User: Which surface of glutaredoxin does this nanobody cover?

Target: MSQVVVYSSDWCPYCMRAKALLEKKGVAFEEIKVDGKPQVRAEMAQKAGRTSVPQIWIGTRHIGGCDDLFALERAGKLDALLSA

Starting nanobody: EVQLVESGGGLVQPGRSLTLSCAASGFTFSTSFLGWYRQAPGKQRELVAAIFEDLSNYADSVKGRFTISRDNAKNSIYLQMNSLRPEDTALYYCAKLKPSRYYTSDPADALYWGQGTQVTVSS

Predicted starting complex, target first:
Amino acid sequence: MSQVVVYSSDWCPYCMRAKALLEKKGVAFEEIKVDGKPQVRAEMAQKAGRTSVPQIWIGTRHIGGCDDLFALERAGKLDALLSA
Amino acid sequence: EVQLVESGGGLVQPGRSLTLSCAASGFTFSTSFLGWYRQAPGKQRELVAAIFEDLSNYADSVKGRFTISRDNAKNSIYLQMNSLRPEDTALYYCAKLKPSRYYTSDPADALYWGQGTQVTVSS
């Protein structure tokens, strides 16, 4: 079972949507809050190549943000990634 | 024209409950990011609860005591406030919030505000 990590902000609706999908799938994930933490936000930006939230990893694989997560779900590919 | 009209405020004793209502018009309600701010005397406005679709979040100071909900048929959101404390005394505003994919650690910005409803918690 791969570790899932989500960088998020408290008042971001796309973070809310991404977390809700993972919760619906019964997936435990580590949430890393970026609010008020410029070093954490810089770490996310360096790792993801993007400054937006959310940013999601499954194991070592960078999934992207909310739209990328939902695109995998629509394509029927997300469950396999979560199980690997 | 966007309108947000709050109601339900009042004077209550500590430990009691109130429900605030906000009737909305002039925008697509069901897909909007909406929330409740409050402003205590001499303090900055703070976002205490927000709702997007059926998803909600809360400030730590109210988590477990306040519940936000929405009724798309009535174009309304509500704030159920339980176990009220004197520090909950504030003018409470309904607001339409700006959602953003490129959020850079700033809090959500309100696009539109209601006129507010006063909640006073006192013996």
């Amino acid at each position: 079972m791969s570790q899932v990590v989500v960088y998020s902000s408290d008042w971001c609706p796309y973070c809310m949507r991404a977390k809700a999908l993972l919760e619906k799938k019964g997936v435990a994930f580590e949430e890393i809050k970026v609010d008020g933490k410029p070093q954490v936000r810089a770490e996310m930006a360096q790792k993801a190549g993007r400054t937006s939230v959310p940013q999601i990893w499954i194991g070592t694989r960078h999934i992207g943000g909310c739209d990328d997560l939902f695109a995998l779900e629509r394509a029927g590919k997300l469950d396999a990634l979560l199980s690997a | 024209e966007v309108q947000l009209v709050e109601s339900g405020g009042g004077l209550v004793q500590p430990g009691r409950s109130l429900t605030l209502s906000c009737a909305a018009s002039g925008f697509t309600f069901s897909t909007s990011f909406l929330g409740w701010y409050r402003q205590a005397p001499g303090k900055q406005r703070e976002l205490v609860a927000a709702i997007f679709e059926d998803l909600s979040n809360y400030a730590d100071s109210v988590k477990g005591r306040f519940t936000i909900s929405r009724d798309n048929a009535k174009n309304s959101i509500y704030l159920q406030m339980n176990s009220l404390r004197p520090e909950d005394t504030a003018l409470y505003y309904c607001a339409k919030l700006k959602p953003s994919r490129y959020y850079t650690s700033d809090p959500a910005d309100a696009l539109y505000w209601g006129q507010g409803t006063q909640v006073t918690v006192s013996s």

Expert: It covers a patch around target W11, in a loop, and the adjoining helix bearing P13, Y14, M16, R17 and A20. Binder F33, L47, A50 and N57 gather around W11, while binder F52, L55, P99 and R101 lie against the helix. Numbering is sequential along each chain and follows no antibody scheme. Every structure, gain, loss and neutral effect described here is a computational estimate, not a measurement.

User: What do F33Y and P107G do?

Expert: This variant is predicted to bind more tightly and becomes the running best. In CDR1, Y33 keeps phenylalanine's contacts with target P13 and M16, and its hydroxyl allows a hydrogen bond to the W11 backbone. Binder Y103 also settles against target W11, C12 and P13. Position 107 in CDR3 has no lasting contact either way, so Y33 is the likelier contributor, though neither mutation is isolated.

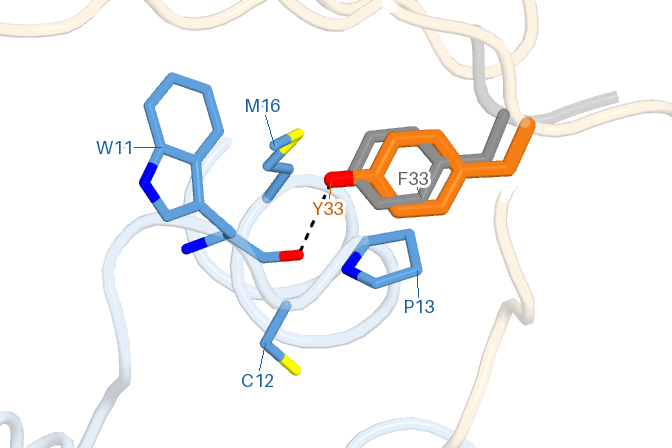
F33Y, with the old side chain gray, the new one orange and target W11, C12, P13 and M16 blue. Each close-up shows one of several predicted models, with close polar atoms joined by dashes; some don't hold up in repeat predictions, and the text doesn't count them.

User: Building on that, what about Y33D with S100V?

Expert: The pair is predicted to be strongly deleterious. D33 loses all the tyrosine's contacts, V100 in CDR3 only grazes target P13, and the binder shifts, breaking the salt bridge from its R101 to target D67. A short, charged side chain probably suits the nonpolar P13 and M16 poorly.

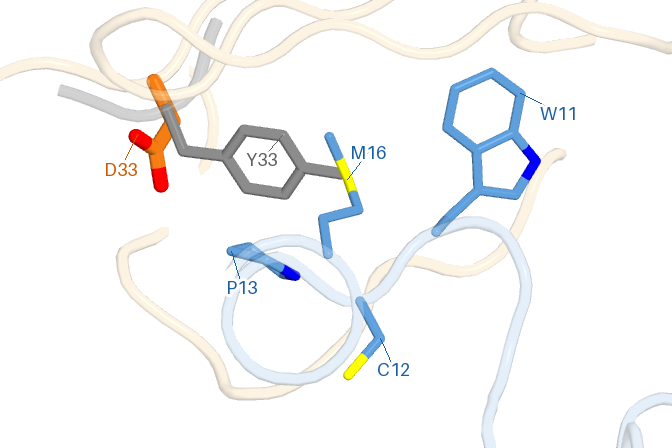
Y33D beside target W11, C12, P13 and M16.

User: And N57V with Y103E?

Expert: This variant is predicted to bind more weakly. Valine in CDR2 touches target W11 and M16 but cannot make asparagine's hydrogen bond to the D10 backbone. E103 in CDR3 keeps a backbone hydrogen bond to target R41 and adds a bond to T51, but gives up the ring's contacts with W11, C12 and P13. Either loss could matter.

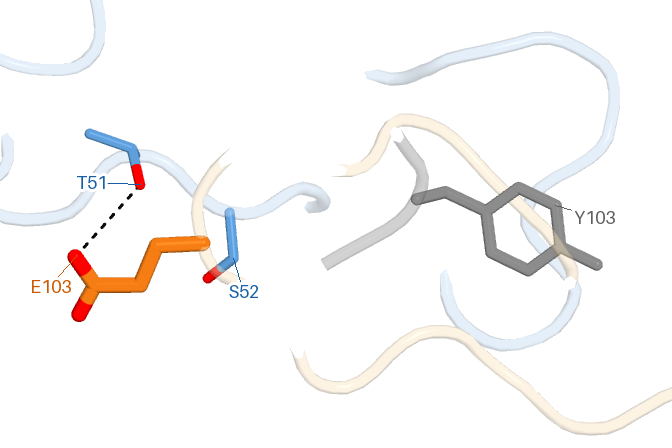
Y103E near target T51 and S52, with the old binder laid onto the new pose.

User: How do D106Y and G107P fare?

Expert: They are predicted to be neutral, so the running best stays. Neither CDR3 position holds the target steadily beforehand, and afterwards Y106 merely brushes target W11. Restoring proline at no apparent cost fits a minor role for G107.

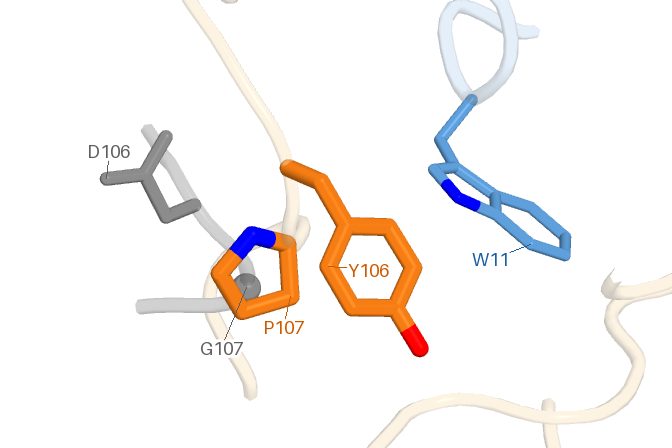
D106Y and G107P with target W11.

User: What about A50D alone?

Expert: It is predicted to bind far more weakly. A50 in CDR2 rests against target W11, and with aspartate the binder cannot be placed reliably. The likely problem is a larger, charged group forced against the indole ring.

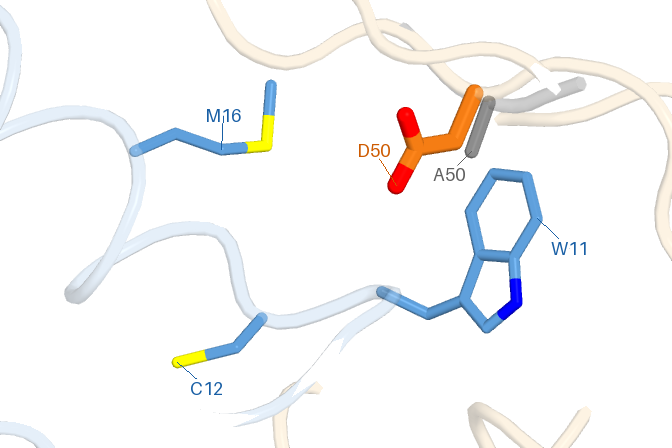
A50D with target W11, C12 and M16.

User: What happens with Y33I and Y103V?

Expert: The predicted effect is strongly deleterious. Both tyrosines contact target W11 and P13, and their aliphatic replacements leave no trustworthy binding arrangement. Losing both rings may remove too much of the interface, but their shares cannot be separated.

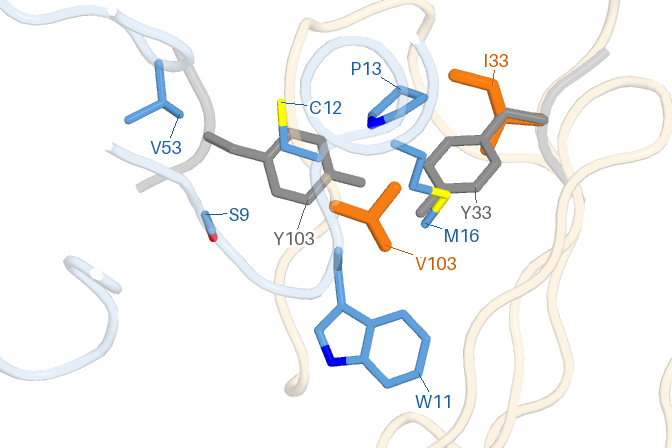
Y33I and Y103V laid onto the earlier design's pose, near target W11, P13, M16 and V53.

User: And E53Y with S100W?

Expert: These mutations are predicted to be beneficial, and both enter the running best. Their own contacts do not explain it: position 53 in CDR2 loses a salt bridge to target R17, and W100 only skims P13 and Y14. The gain may be indirect, since binder F52 now meets target Y14, binder Y102 hydrogen-bonds to target D67, and binder Y103 pairs backbone to backbone with target V53.

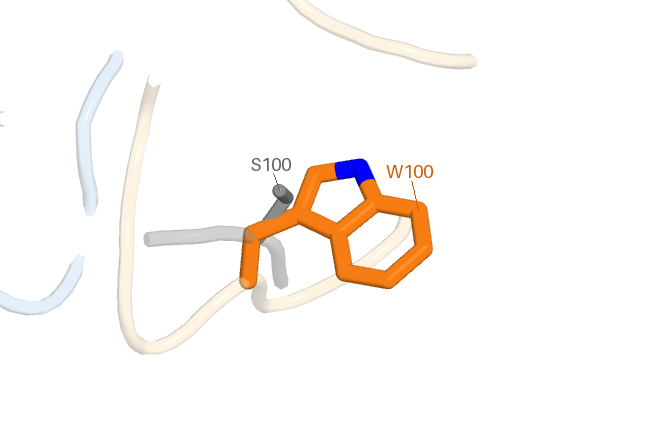
S100W, with no target residue close enough to draw.

User: From there, what do Y33R and Y58F do?

Expert: The variant is predicted to bind much more weakly. R33 loses the hydrogen bond to target W11, and the binder moves, taking its L55 from target M16 and A20 over to P13 and Y14. Position 58 in CDR2 grazes W11 with either ring, making the flexible, charged arginine the stronger suspect.

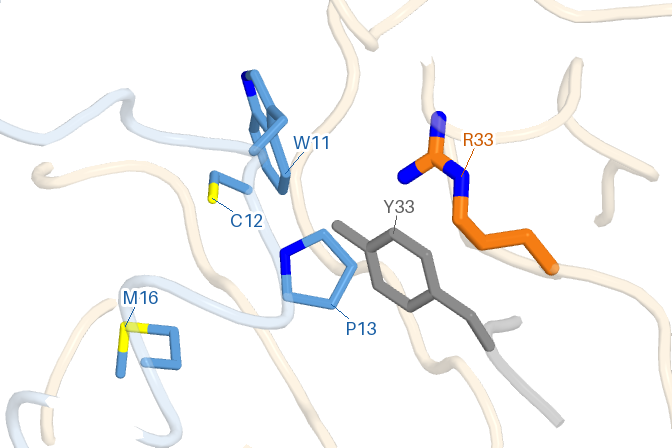
Y33R beside target W11, C12, P13 and M16.

User: What about T104S?

Expert: It is predicted to be strongly deleterious. T104 in CDR3 sits against target S52, and serine, just a methyl group smaller, loses that contact. Neighbouring Y102 and Y103 also lose their hydrogen bonds to target D67 and V53. The methyl plausibly helps seat this stretch of the loop.

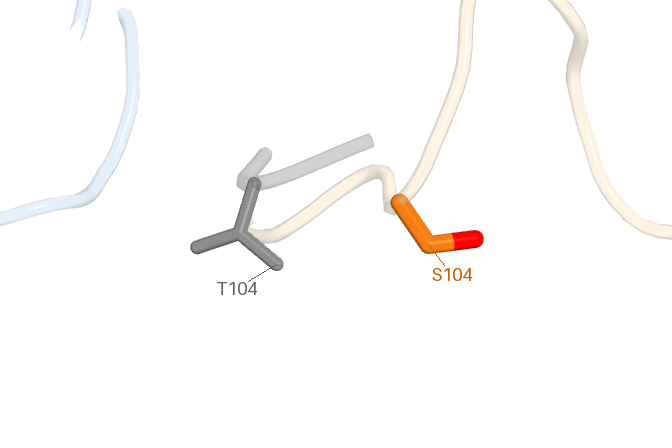
T104S, with the old binder laid onto the new pose and no target residue close enough to draw.

User: How about Y33F with R101K?

Expert: Much weaker binding is predicted. F33 still meets target P13 and M16 but has no hydroxyl for the W11 backbone. K101 in CDR3 keeps the positive charge, yet loses arginine's contact with target Y14 and its salt bridge to D67. Both conservative swaps remove a polar interaction, and either could be responsible.

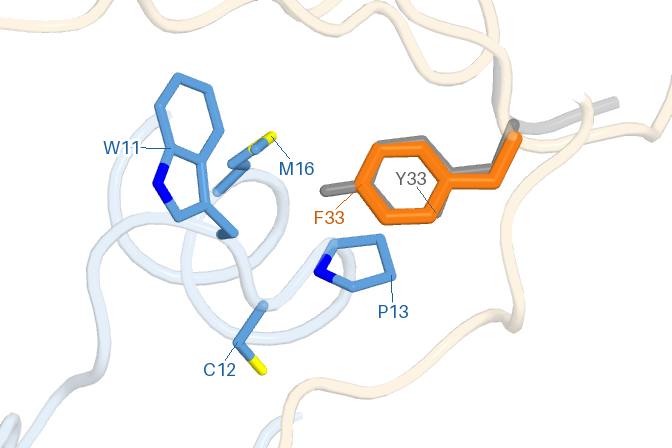
Y33F beside target W11, C12, P13 and M16.

User: And F52W with N57M?

Expert: Together they are predicted to be strongly deleterious. W52 in CDR2 keeps contact with target P13 and Y14, while M57 spreads over W11, P13 and M16 but forfeits the D10 backbone bond. Binder Y33 and L55 lose touch with target M16 and A20, respectively, suggesting that the added bulk displaces useful neighbours.

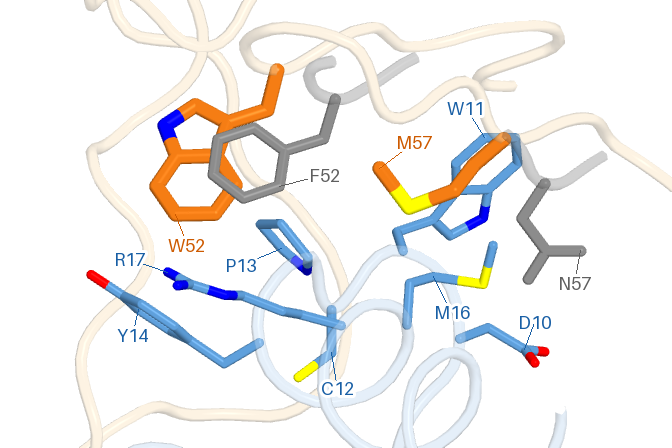
F52W and N57M with target D10, W11, P13, Y14 and M16.

User: What does L55G do?

Expert: This variant is predicted to bind far more weakly. L55 in CDR2 lies across target M16, R17 and A20, and with glycine there is no dependable model of the complex. Lost nonpolar contact with the helix is a likely cause, perhaps compounded by a looser loop.

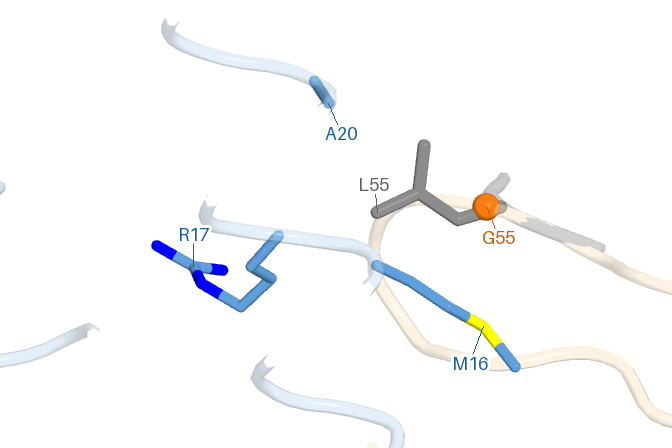
L55G laid onto the earlier design's pose, beside target M16, R17 and A20.

User: What about F52I with R101Y?

Expert: The pair is predicted to weaken binding greatly. I52 reaches target P13 but no longer Y14, and Y101 holds neither Y14 nor D67. Binder Y103 also leaves target W11 and C12. A new salt bridge from binder D60 to target K33 apparently cannot compensate.

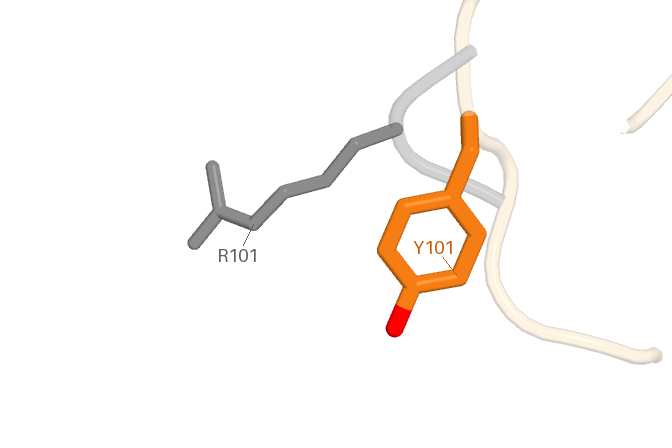
R101Y, with the old binder laid onto the new pose and no target residue near enough to show.

User: And P99A with T104V?

Expert: This variant is predicted to bind about as tightly as the running best and is not carried forward. A99 in CDR3 skims target P13 and Y14, as proline does. V104 keeps the contact with target S52 and makes a backbone hydrogen bond to R41. Set beside serine, valine suggests that threonine's branched shape matters more than its hydroxyl.

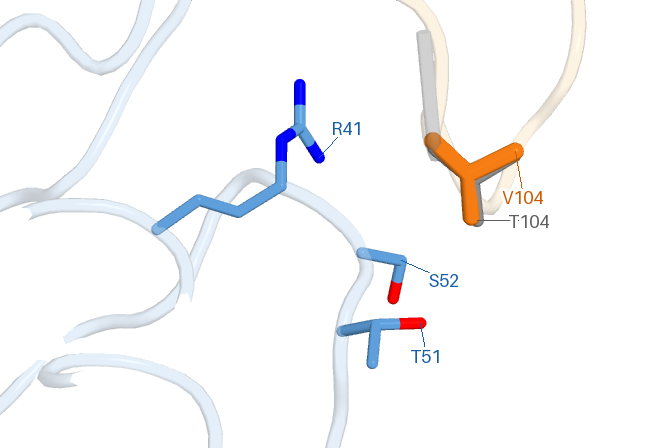
T104V with target R41, T51 and S52.

User: How do F52Y and T104D fare?

Expert: They are predicted to be strongly deleterious. Y52 loses target Y14, D104 loses S52, and binder R101 lets go of target Y14 and D67. Aspartate lacks the compact branch shared by threonine and valine, though the added hydroxyl at 52 may also contribute.

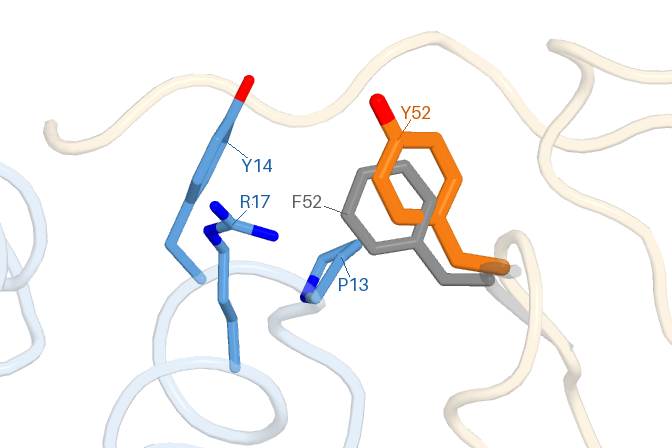
F52Y beside target P13, Y14 and R17.

User: What about P99E?

Expert: It is predicted to be neutral, leaving the running best unchanged. Like proline, glutamate makes only glancing contact with target P13 and Y14, so its charge can probably remain in solvent.

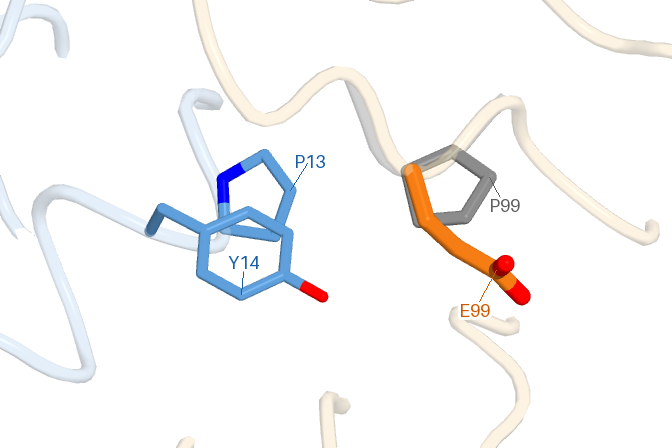
P99E near target P13 and Y14.

User: And Y33W with T104L?

Expert: The variant is predicted to bind much more weakly. W33 touches target W11 and P13 but loses M16 and the backbone hydrogen bond, while L104 loses S52. Binder W100 gains contacts with target C12, P13 and Y14, but binder R101 and Y102 both release target D67. Extra size seems a poor substitute for fit.

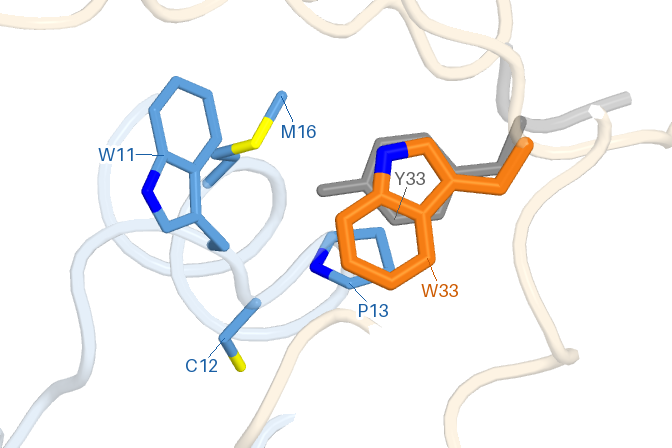
Y33W beside target W11, C12, P13 and M16.

User: What does P99L do?

Expert: It is predicted to bind more tightly and becomes the running best. Leucine rests against target P13, which proline, alanine and glutamate only graze, so a longer nonpolar side chain may fill a gap. The surroundings adjust too: binder N57, Y102 and Y103 gain target M16, S52 and Y14, respectively, while binder F52 and R101 leave Y14 and binder L55 leaves A20.

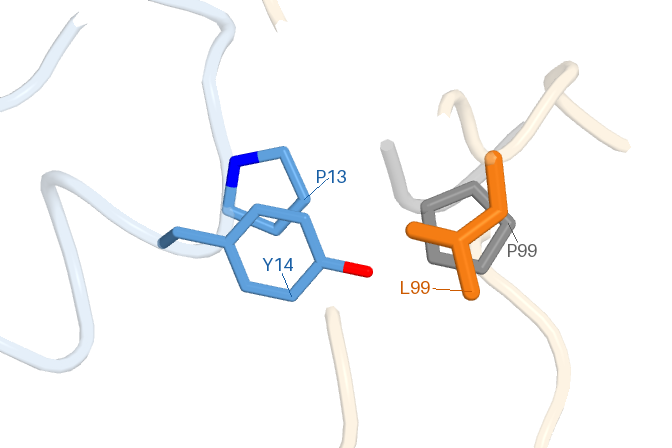
P99L near target P13 and Y14.

User: With that in place, what about Y58L?

Expert: The mutation is predicted to be neutral and is not kept. Either side chain only brushes target W11. Binder A108 loses its contact with W11 at no evident cost.

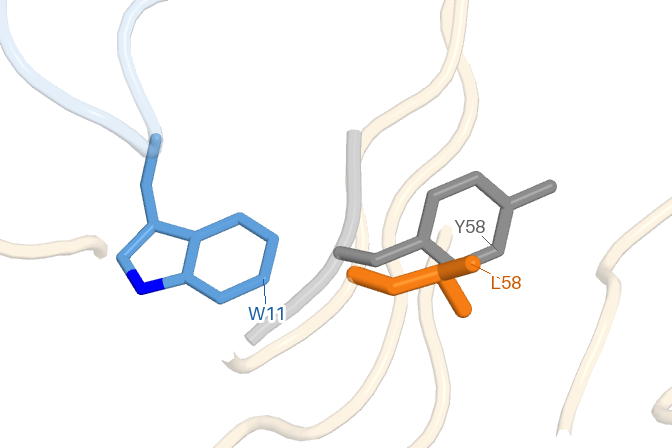
Y58L near target W11.

User: Which design is best overall, and what does this target want?

Expert: The best carries F33Y, E53Y, P99L, S100W and P107G. It is predicted to bind far more tightly than the start, with a confidently modelled interface.

Its sequence: EVQLVESGGGLVQPGRSLTLSCAASGFTFSTSYLGWYRQAPGKQRELVAAIFYDLSNYADSVKGRFTISRDNAKNSIYLQMNSLRPEDTALYYCAKLKLWRYYTSDGADALYWGQGTQVTVSS

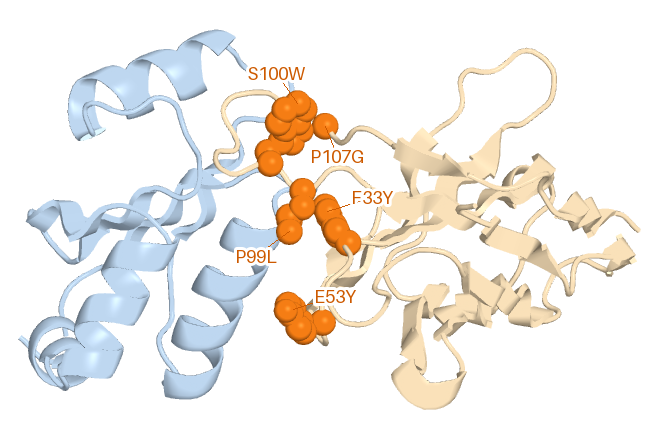
The whole complex, with the target pale blue, the binder pale orange and side chains that differ from the start as orange spheres.

The predictions favor close nonpolar contact around target W11, P13 and M16, secured by hydrogen bonds to the target backbone. On the binder, that means tyrosine at 33 for the W11 backbone, asparagine at 57 for the D10 backbone, phenylalanine at 52 against P13, and tyrosine at 103 across C12, P13 and Y14. These preferences come from paired mutations, so each is an inference.

Single mutations give clearer support to a small alanine at 50 against target W11, leucine at 55 on the helix, leucine at 99 against P13, and threonine at 104 against S52, where valine also appears acceptable. Binder positions 58, 106 and 107 look more tolerant.

The predictions disfavor aspartate at 50, charge at 33, removing the side chain at 55, and losing the compact branch at 104. Variants replacing R101 also fare poorly, although each carries another mutation and R101 has no steady contact in the best design. Extra bulk at 33, 52, 57 or 104 likewise accompanies weaker predicted binding, even when new contacts appear.